Antibody Fv variants against a Comamonadaceae NUDIX hydrolase

The target was a NUDIX hydrolase from Comamonadaceae: MEPQQEAPDEEPEPIEEYVPGTANGRNYMTRLCHFPDGPWYIDVIHIESLPPLHDSDRTWLTRAEAVQAADKLVADLAH

The starting Fv, numbered sequentially along each chain, was: VH: QVQLQESGPGLVKPSETLSLTCTVSGFDINKYIVHWVRQAPGKGLEWLGVIFPGGYTWYNTPFTSRLTISVDTSKNQFSLKLSSVTAADTAVYYCARENSIPLAHWGQGTLVTVSS VL: EIVLTQSPDFQSVTPKEKVTITCRASQSVSDYVHWYQQKPDQSPKLLIKHASTLQSGIPSRFSGSGSGTDFTLTINSLEAEDAATYYCQQSYIIPLTFGQGTKLEIK

A model of the two together, with the target as the first chain:
């Protein structure tokens, strides 16, 4: 959200929150997004000592499912 | 409008603890990531650490034993404490709000000088 | 950690000229490079995000390009107000790191 120059007319922004987690000894922080009454998606996962993950192409019906998906994504990187 | 402003003591003696605050307005302190960055006089920028919503922190490796970043949501303030300072810690200290990765909003900075 | 090396360290330039500043990363950072402008006694100002996206409110004479390890900031027609130090910064891996800076001054 940039308050500098006039932006194009903006339509509803997604609702955002950060969710912490740990998987396979790695701490991570997930930026979850959803539209009101819409599905959830993962914008970015910040992972301690690893490159961030981006996965905005998939959606989930509930917050809990998205959180679980983020945990699995980080856990799978342990390979 | 998004605003961040650092404040601190200006002068700190060696071996003591440097304490800074970053007072914010214009955004929900519980929804954004805030970083601390410093700049020694005439030098480049050095990332110190980040605080996430909920108070979780990640620190740059050289600072993990000396640095504490925290938040007081009731005061709209982030804080930085750096213990056991030396002359090498003399710098302008910035807080900056992340905007979906890049650091889009910066405070004006506060100079801290470490001197006997 | 990822080291960013800028070139040149310093450049004295004439108004209206095209200026190119490079940033090389010690390993791939995808497009997670951002450019900042810092004028004397001011805080850094975001110019370019994600290698090539112009930040809102930044004049169109600024542009960025690159991905992977090699990145470029271009000022197509330098204005006197563009005298400043420019930094690239990577956000691919924590810790975040900045290039050493490129100082531009006006002849």

All structures and outcomes here came from computational prediction, and none was measured.

When heavy-chain W58F went into the starting Fv, predicted affinity for the target fell. In CDR-H2, the tryptophan had rested against target Y28, H46, I47 and E48. Phenylalanine is aromatic too, but smaller, so it may have filled that patch less well. The variant could not be placed reliably on the target, and the starting design remained the incumbent.

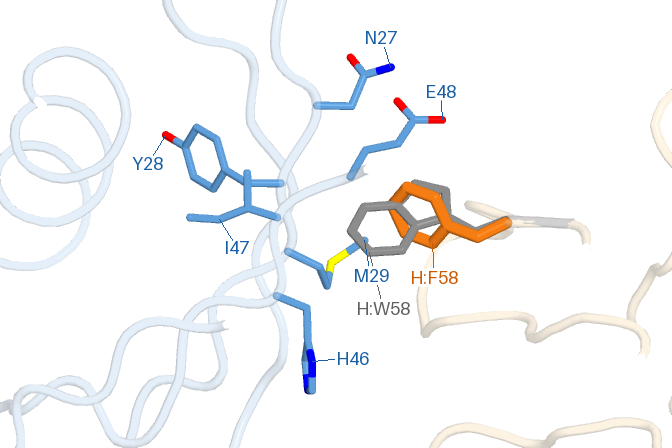
Heavy-chain W58F laid onto the earlier pose, with the old side chain in gray, the new one in orange and target N27, Y28, M29, H46, I47 and E48 in blue. Dashes in these pictures mark polar contacts in a single prediction; the text follows the consensus of the predictions, so the two can differ.

For the light-chain I94T variant, the interface was predicted to bind far better. The isoleucine in CDR-L3 had only grazed target S49, whereas threonine hydrogen-bonded to the backbone of that loop residue. Threonine is also branched but carries a hydroxyl, which plausibly suited an exposed stretch of backbone. The pose shifted as well: heavy-chain W58 reached target M29 and light-chain Y92 reached target P52, while light-chain Y32 stopped packing against target H54. Some of the gain may have come from that rearrangement. This variant became the incumbent.

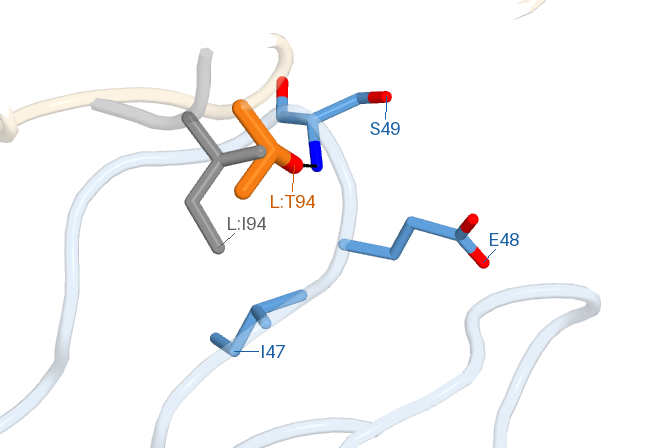
Light-chain I94T beside target I47, E48 and S49.

In the modelled complex, the light-chain T94L variant bound less favorably than the incumbent. Leucine gave up the hydrogen bond to target S49 and found no stable contact of its own. Heavy-chain I33 picked up target H46, but light-chain Y92 lost target P52. Extra hydrocarbon was apparently a poor exchange for the hydroxyl, and threonine stayed.

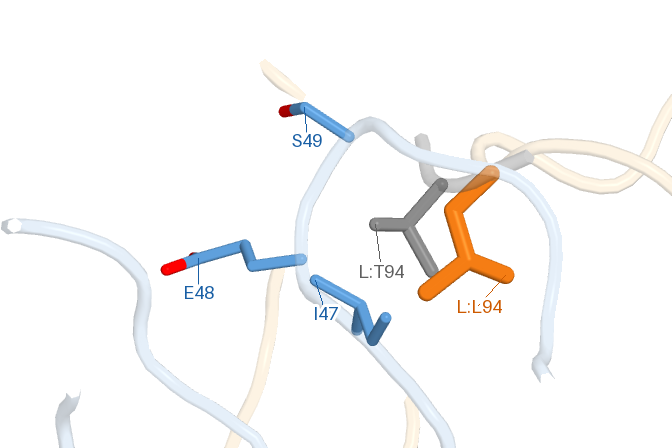
Light-chain T94L beside target I47, E48 and S49.

With heavy-chain W58A in place, predicted binding fell sharply. Tryptophan had spanned target Y28, M29, H46, I47 and E48, and alanine's methyl group kept hold of none of them. The Fv shifted, separating heavy-chain F52 from target Y18 and heavy-chain Y56 from target P20 and M29. In the new pose, heavy-chain Y32 hydrogen-bonded to target E16, and heavy-chain I33 and E98 engaged target H46. These gains did not compensate, which suggested that the indole helped seat CDR-H2 as a whole. The mutation was dropped.

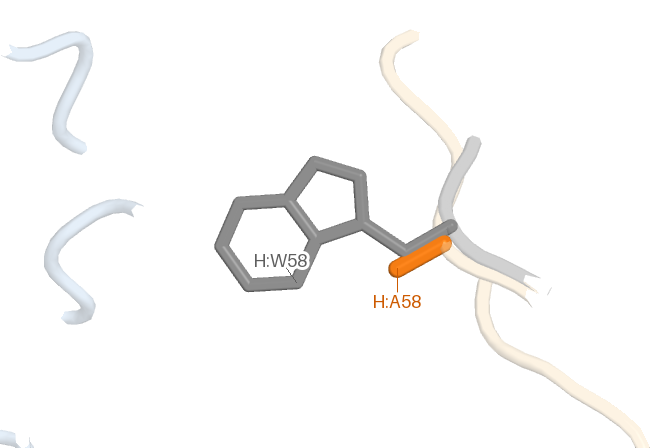
Heavy-chain W58A, with the old binder laid onto the new pose and no target residue close enough to draw.

When heavy-chain W58F went into the incumbent carrying light-chain T94, predicted affinity dropped steeply. Phenylalanine kept target I47 and E48 and touched N27, but let go of Y28, M29 and H46. Light-chain Y92 also lost target P52. The single ring seemed unable to cover these target strands as the fused rings of tryptophan had, so tryptophan was retained.

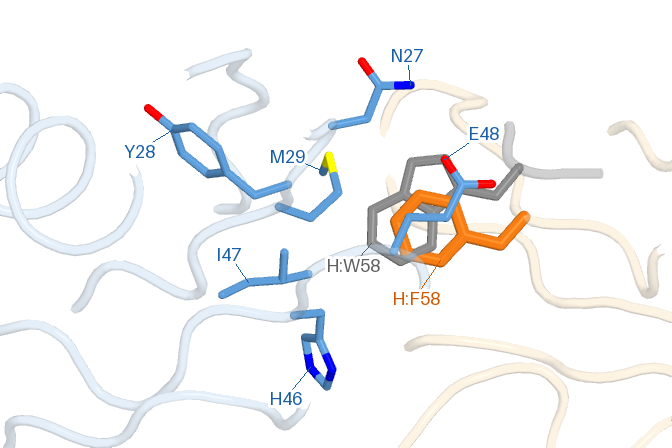
Heavy-chain W58F among target N27, Y28, M29, H46, I47 and E48.

For the heavy-chain W58L variant, the computed interface bound far worse. Leucine is hydrophobic but lacks the broad, flat face that tryptophan had presented to the patch around target Y28 and H46. No dependable pose emerged, so blaming its shape was an inference from chemistry alone. The incumbent stood.

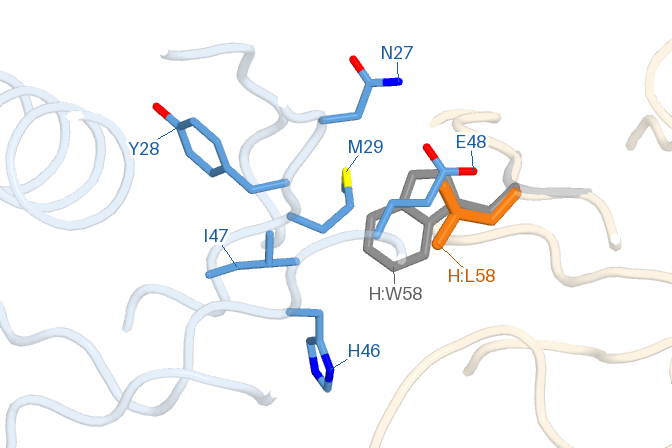
Heavy-chain W58L laid onto the earlier pose, near target N27, Y28, M29, H46, I47 and E48.

In predictions of the complex, light-chain T94V bound less favorably than the incumbent. Valine is nearly the same shape as threonine, with a methyl in place of the hydroxyl, which made this a close test of the polar group. The hydrogen bond to target S49 vanished, heavy-chain W58 lost target M29, light-chain Y92 lost target P52, and light-chain Y32 again leaned on target H54. That reversed the contact changes seen with I94T and pointed to the hydroxyl, more than smaller size, as threonine's advantage. Threonine was kept.

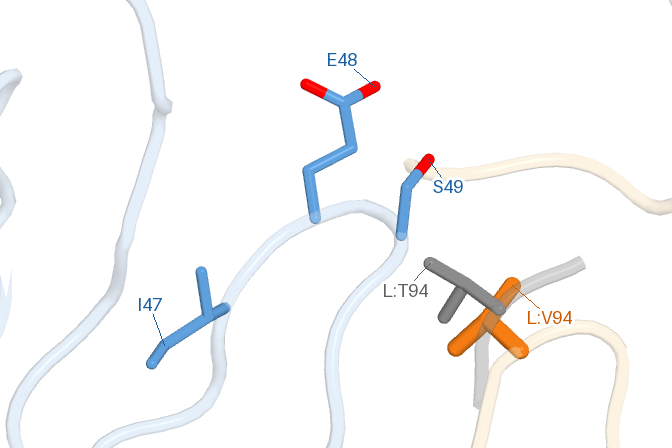
Light-chain T94V beside target I47, E48 and S49.

With heavy-chain S100D in place, predicted binding rose. The serine in CDR-H3 had made only marginal contact with R31, on a target strand, while aspartate formed a salt bridge with it. A polar side chain that reached further toward the arginine probably helped, although this comparison could not separate reach from charge. The mutation joined light-chain I94T in the new incumbent.

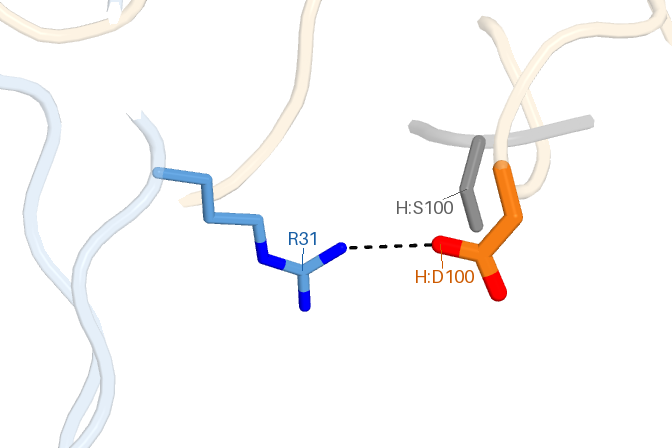
Heavy-chain S100D beside target R31.

When light-chain T94Y went into the binder, expected affinity declined. Tyrosine lay against target H46 and had a hydrogen bond to the backbone of target S49, but made it through its own backbone. Meanwhile, heavy-chain F52 lost target H46 and light-chain Y32 lost target P52. A hydroxyl at the far end of a ring apparently could not stand in for threonine's, and the bulk may have disturbed neighboring contacts. The incumbent was unchanged.

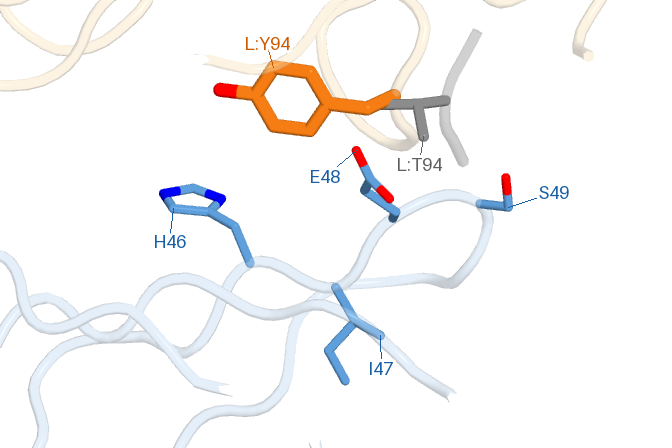
Light-chain T94Y beside target H46, I47, E48 and S49.

For the heavy-chain W58I variant, the interface was predicted to bind much worse. Where tryptophan had covered target Y28, M29 and H46 through E48, the isoleucine variant gave no trustworthy placement from which to read contacts. As with leucine, a compact aliphatic group seemed a poor substitute for the indole, and the mutation was discarded.

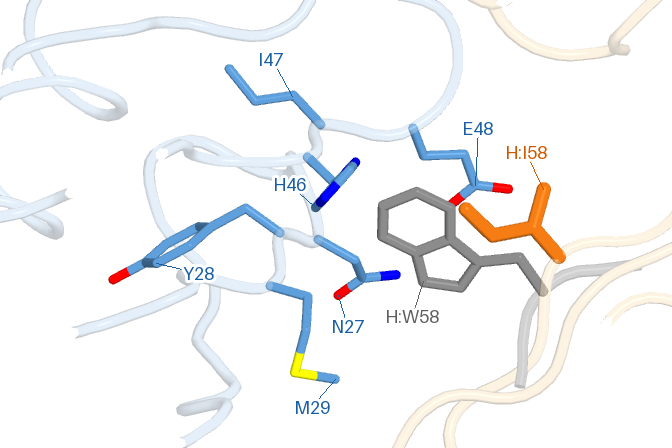
Heavy-chain W58I with target N27, Y28, M29, H46, I47 and E48.

Modelled with heavy-chain D100 now present, the heavy-chain W58F variant bound far less favorably than the incumbent. This time phenylalanine retained target Y28, H46, I47 and E48, exchanging M29 for N27. So modest a change in contacts did not readily explain so large a penalty. Touching much the same residues may have concealed a looser fit or less buried surface. Tryptophan stayed.

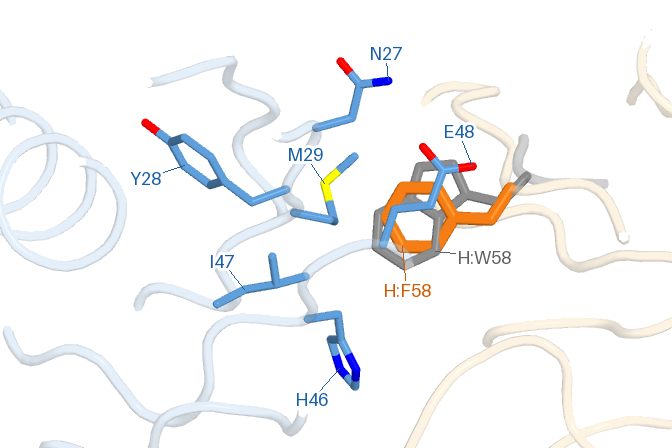
Heavy-chain W58F with target N27, Y28, M29, H46, I47 and E48.

With heavy-chain I101F in place, computed binding improved. Isoleucine at this CDR-H3 position had only brushed target H46. Phenylalanine settled against V44 and H46 on a target strand and P52 in the following loop. The longer, flatter side chain presumably covered a largely nonpolar surface that isoleucine had left unused. This variant became the incumbent, carrying light-chain I94T and heavy-chain S100D with it.

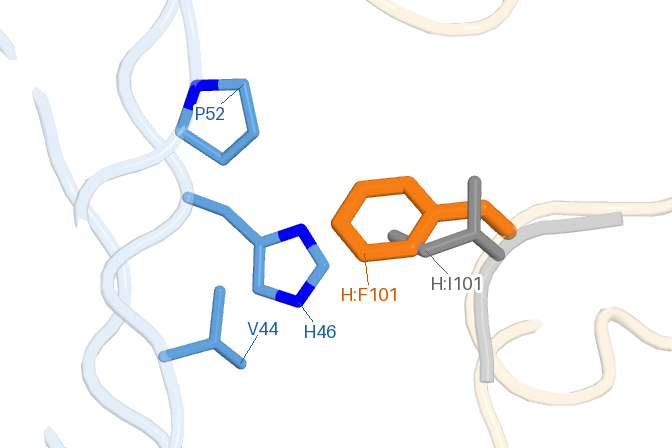
Heavy-chain I101F beside target V44, H46 and P52.

When heavy-chain Y59N went into the binder, predicted affinity roughly held. The CDR-H2 tyrosine had scarcely reached target E48, and asparagine made no lasting contact. Despite sitting next to heavy-chain W58, this ring appeared to contribute little to the interface. With no clear gain, the mutation was not carried forward.

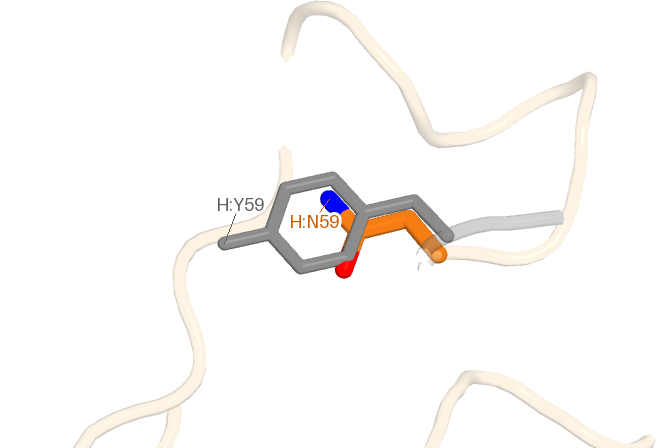
Heavy-chain Y59N, with no target residue near enough to draw.

For the heavy-chain E98L variant, the modelled interface bound far worse. The CDR-H3 glutamate had been only lightly in touch with target H46. Leucine had no steady partner on the target, and heavy-chain F101 lost target V44. Those contacts hardly accounted for the size of the drop. Glutamate may have supported the loop's shape or provided a favorable polar setting near the histidine, and it was retained.

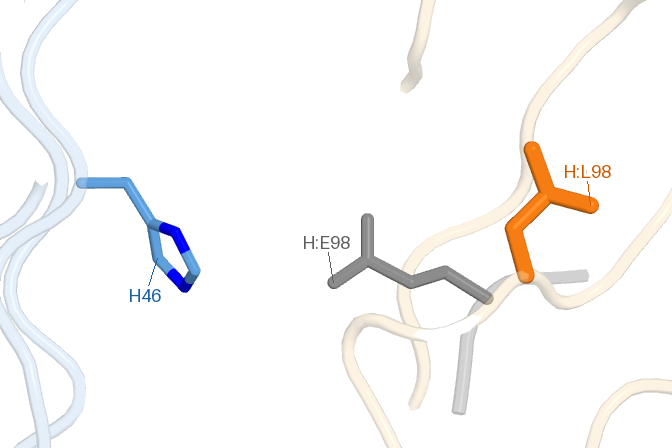
Heavy-chain E98L beside target H46.

In the predicted complex, light-chain I93M bound about as favorably as the incumbent. Both side chains lay along the target loop at S49, L50 and P51, although light-chain Y92 lost target P52 in the variant. This CDR-L3 position seemed to accept either a branched or a flexible hydrophobic residue. The incumbent kept isoleucine.

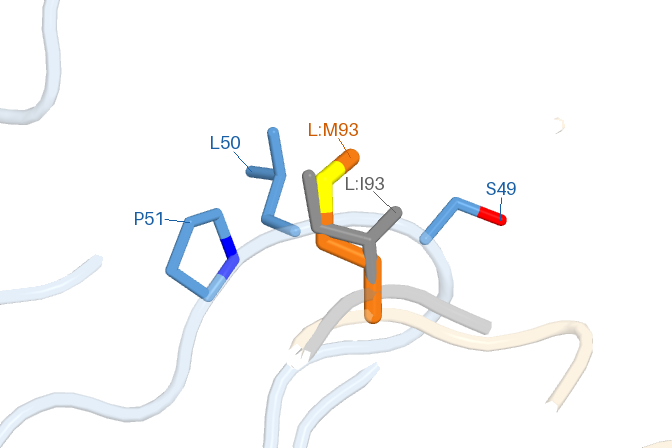
Light-chain I93M beside target S49, L50 and P51.

With heavy-chain D100Q in place, predicted binding stayed about level. Glutamine gave up the salt bridge and only skimmed target R31. However, aspartate had also sat close to the negatively charged target D43, so a neutral side chain may have shed a repulsion along with the attraction. The salt bridge therefore looked dispensable in this background, even though aspartate had earlier beaten serine. Aspartate remained in the incumbent.

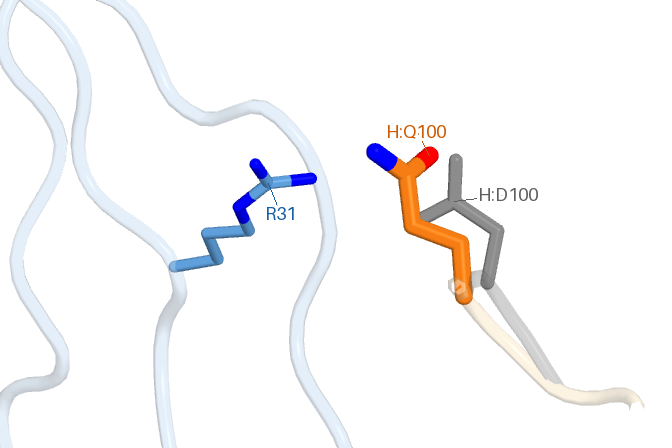
Heavy-chain D100Q beside target R31.

When heavy-chain P53L went into the binder, predicted affinity fell a long way. The CDR-H2 proline had sat against target Y18, and leucine did not maintain that contact. Proline rings often pair well with aromatic faces and also restrict the backbone, so the mutation may have cost both packing and loop shape. It was not kept.

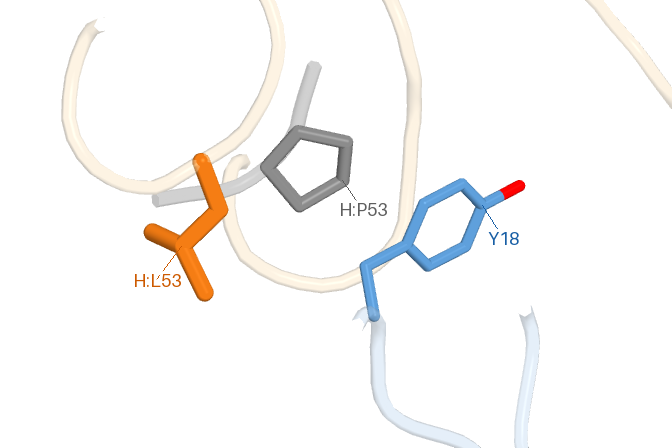
Heavy-chain P53L beside target Y18.

The best design overall combined light-chain I94T with heavy-chain S100D and I101F. It was predicted to bind far better than the start, and its interface was modelled with confidence.

Its sequence was: VH: QVQLQESGPGLVKPSETLSLTCTVSGFDINKYIVHWVRQAPGKGLEWLGVIFPGGYTWYNTPFTSRLTISVDTSKNQFSLKLSSVTAADTAVYYCARENDFPLAHWGQGTLVTVSS VL: EIVLTQSPDFQSVTPKEKVTITCRASQSVSDYVHWYQQKPDQSPKLLIKHASTLQSGIPSRFSGSGSGTDFTLTINSLEAEDAATYYCQQSYITPLTFGQGTKLEIK

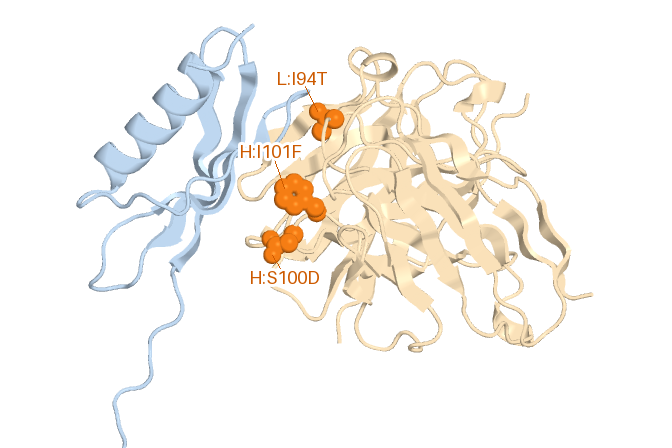
The whole final complex, with the target in pale blue, the binder in pale orange and the side chains that differ from the start as orange spheres.

Against this target, the predictions favored ring-shaped side chains laid across its strands. Heavy-chain position 58 called for tryptophan over target Y28 and H46 through E48, and phenylalanine, leucine, isoleucine and alanine all fell short. They also favored heavy-chain P53 against target Y18 and heavy-chain F101 against target V44, H46 and P52. Heavy-chain I33, F52 and Y56 completed this surface around target Y18, P20, M29 and H46, though they were never varied.

Along the target loop from S49 to H54, the predictions preferred a small hydroxyl-bearing residue, threonine, at light-chain 94 to bond with the S49 backbone. Either isoleucine or methionine served at light-chain 93, and the untested light-chain Y92 and Y32 covered target P51, P52 and H54. Near target R31, heavy-chain 100 did best with a polar side chain longer than serine, aspartate and glutamine faring alike. The changes to avoid, by these predictions, were shrinking heavy-chain W58, putting an aliphatic or bulky residue at light-chain 94, and replacing heavy-chain P53 or E98 with leucine.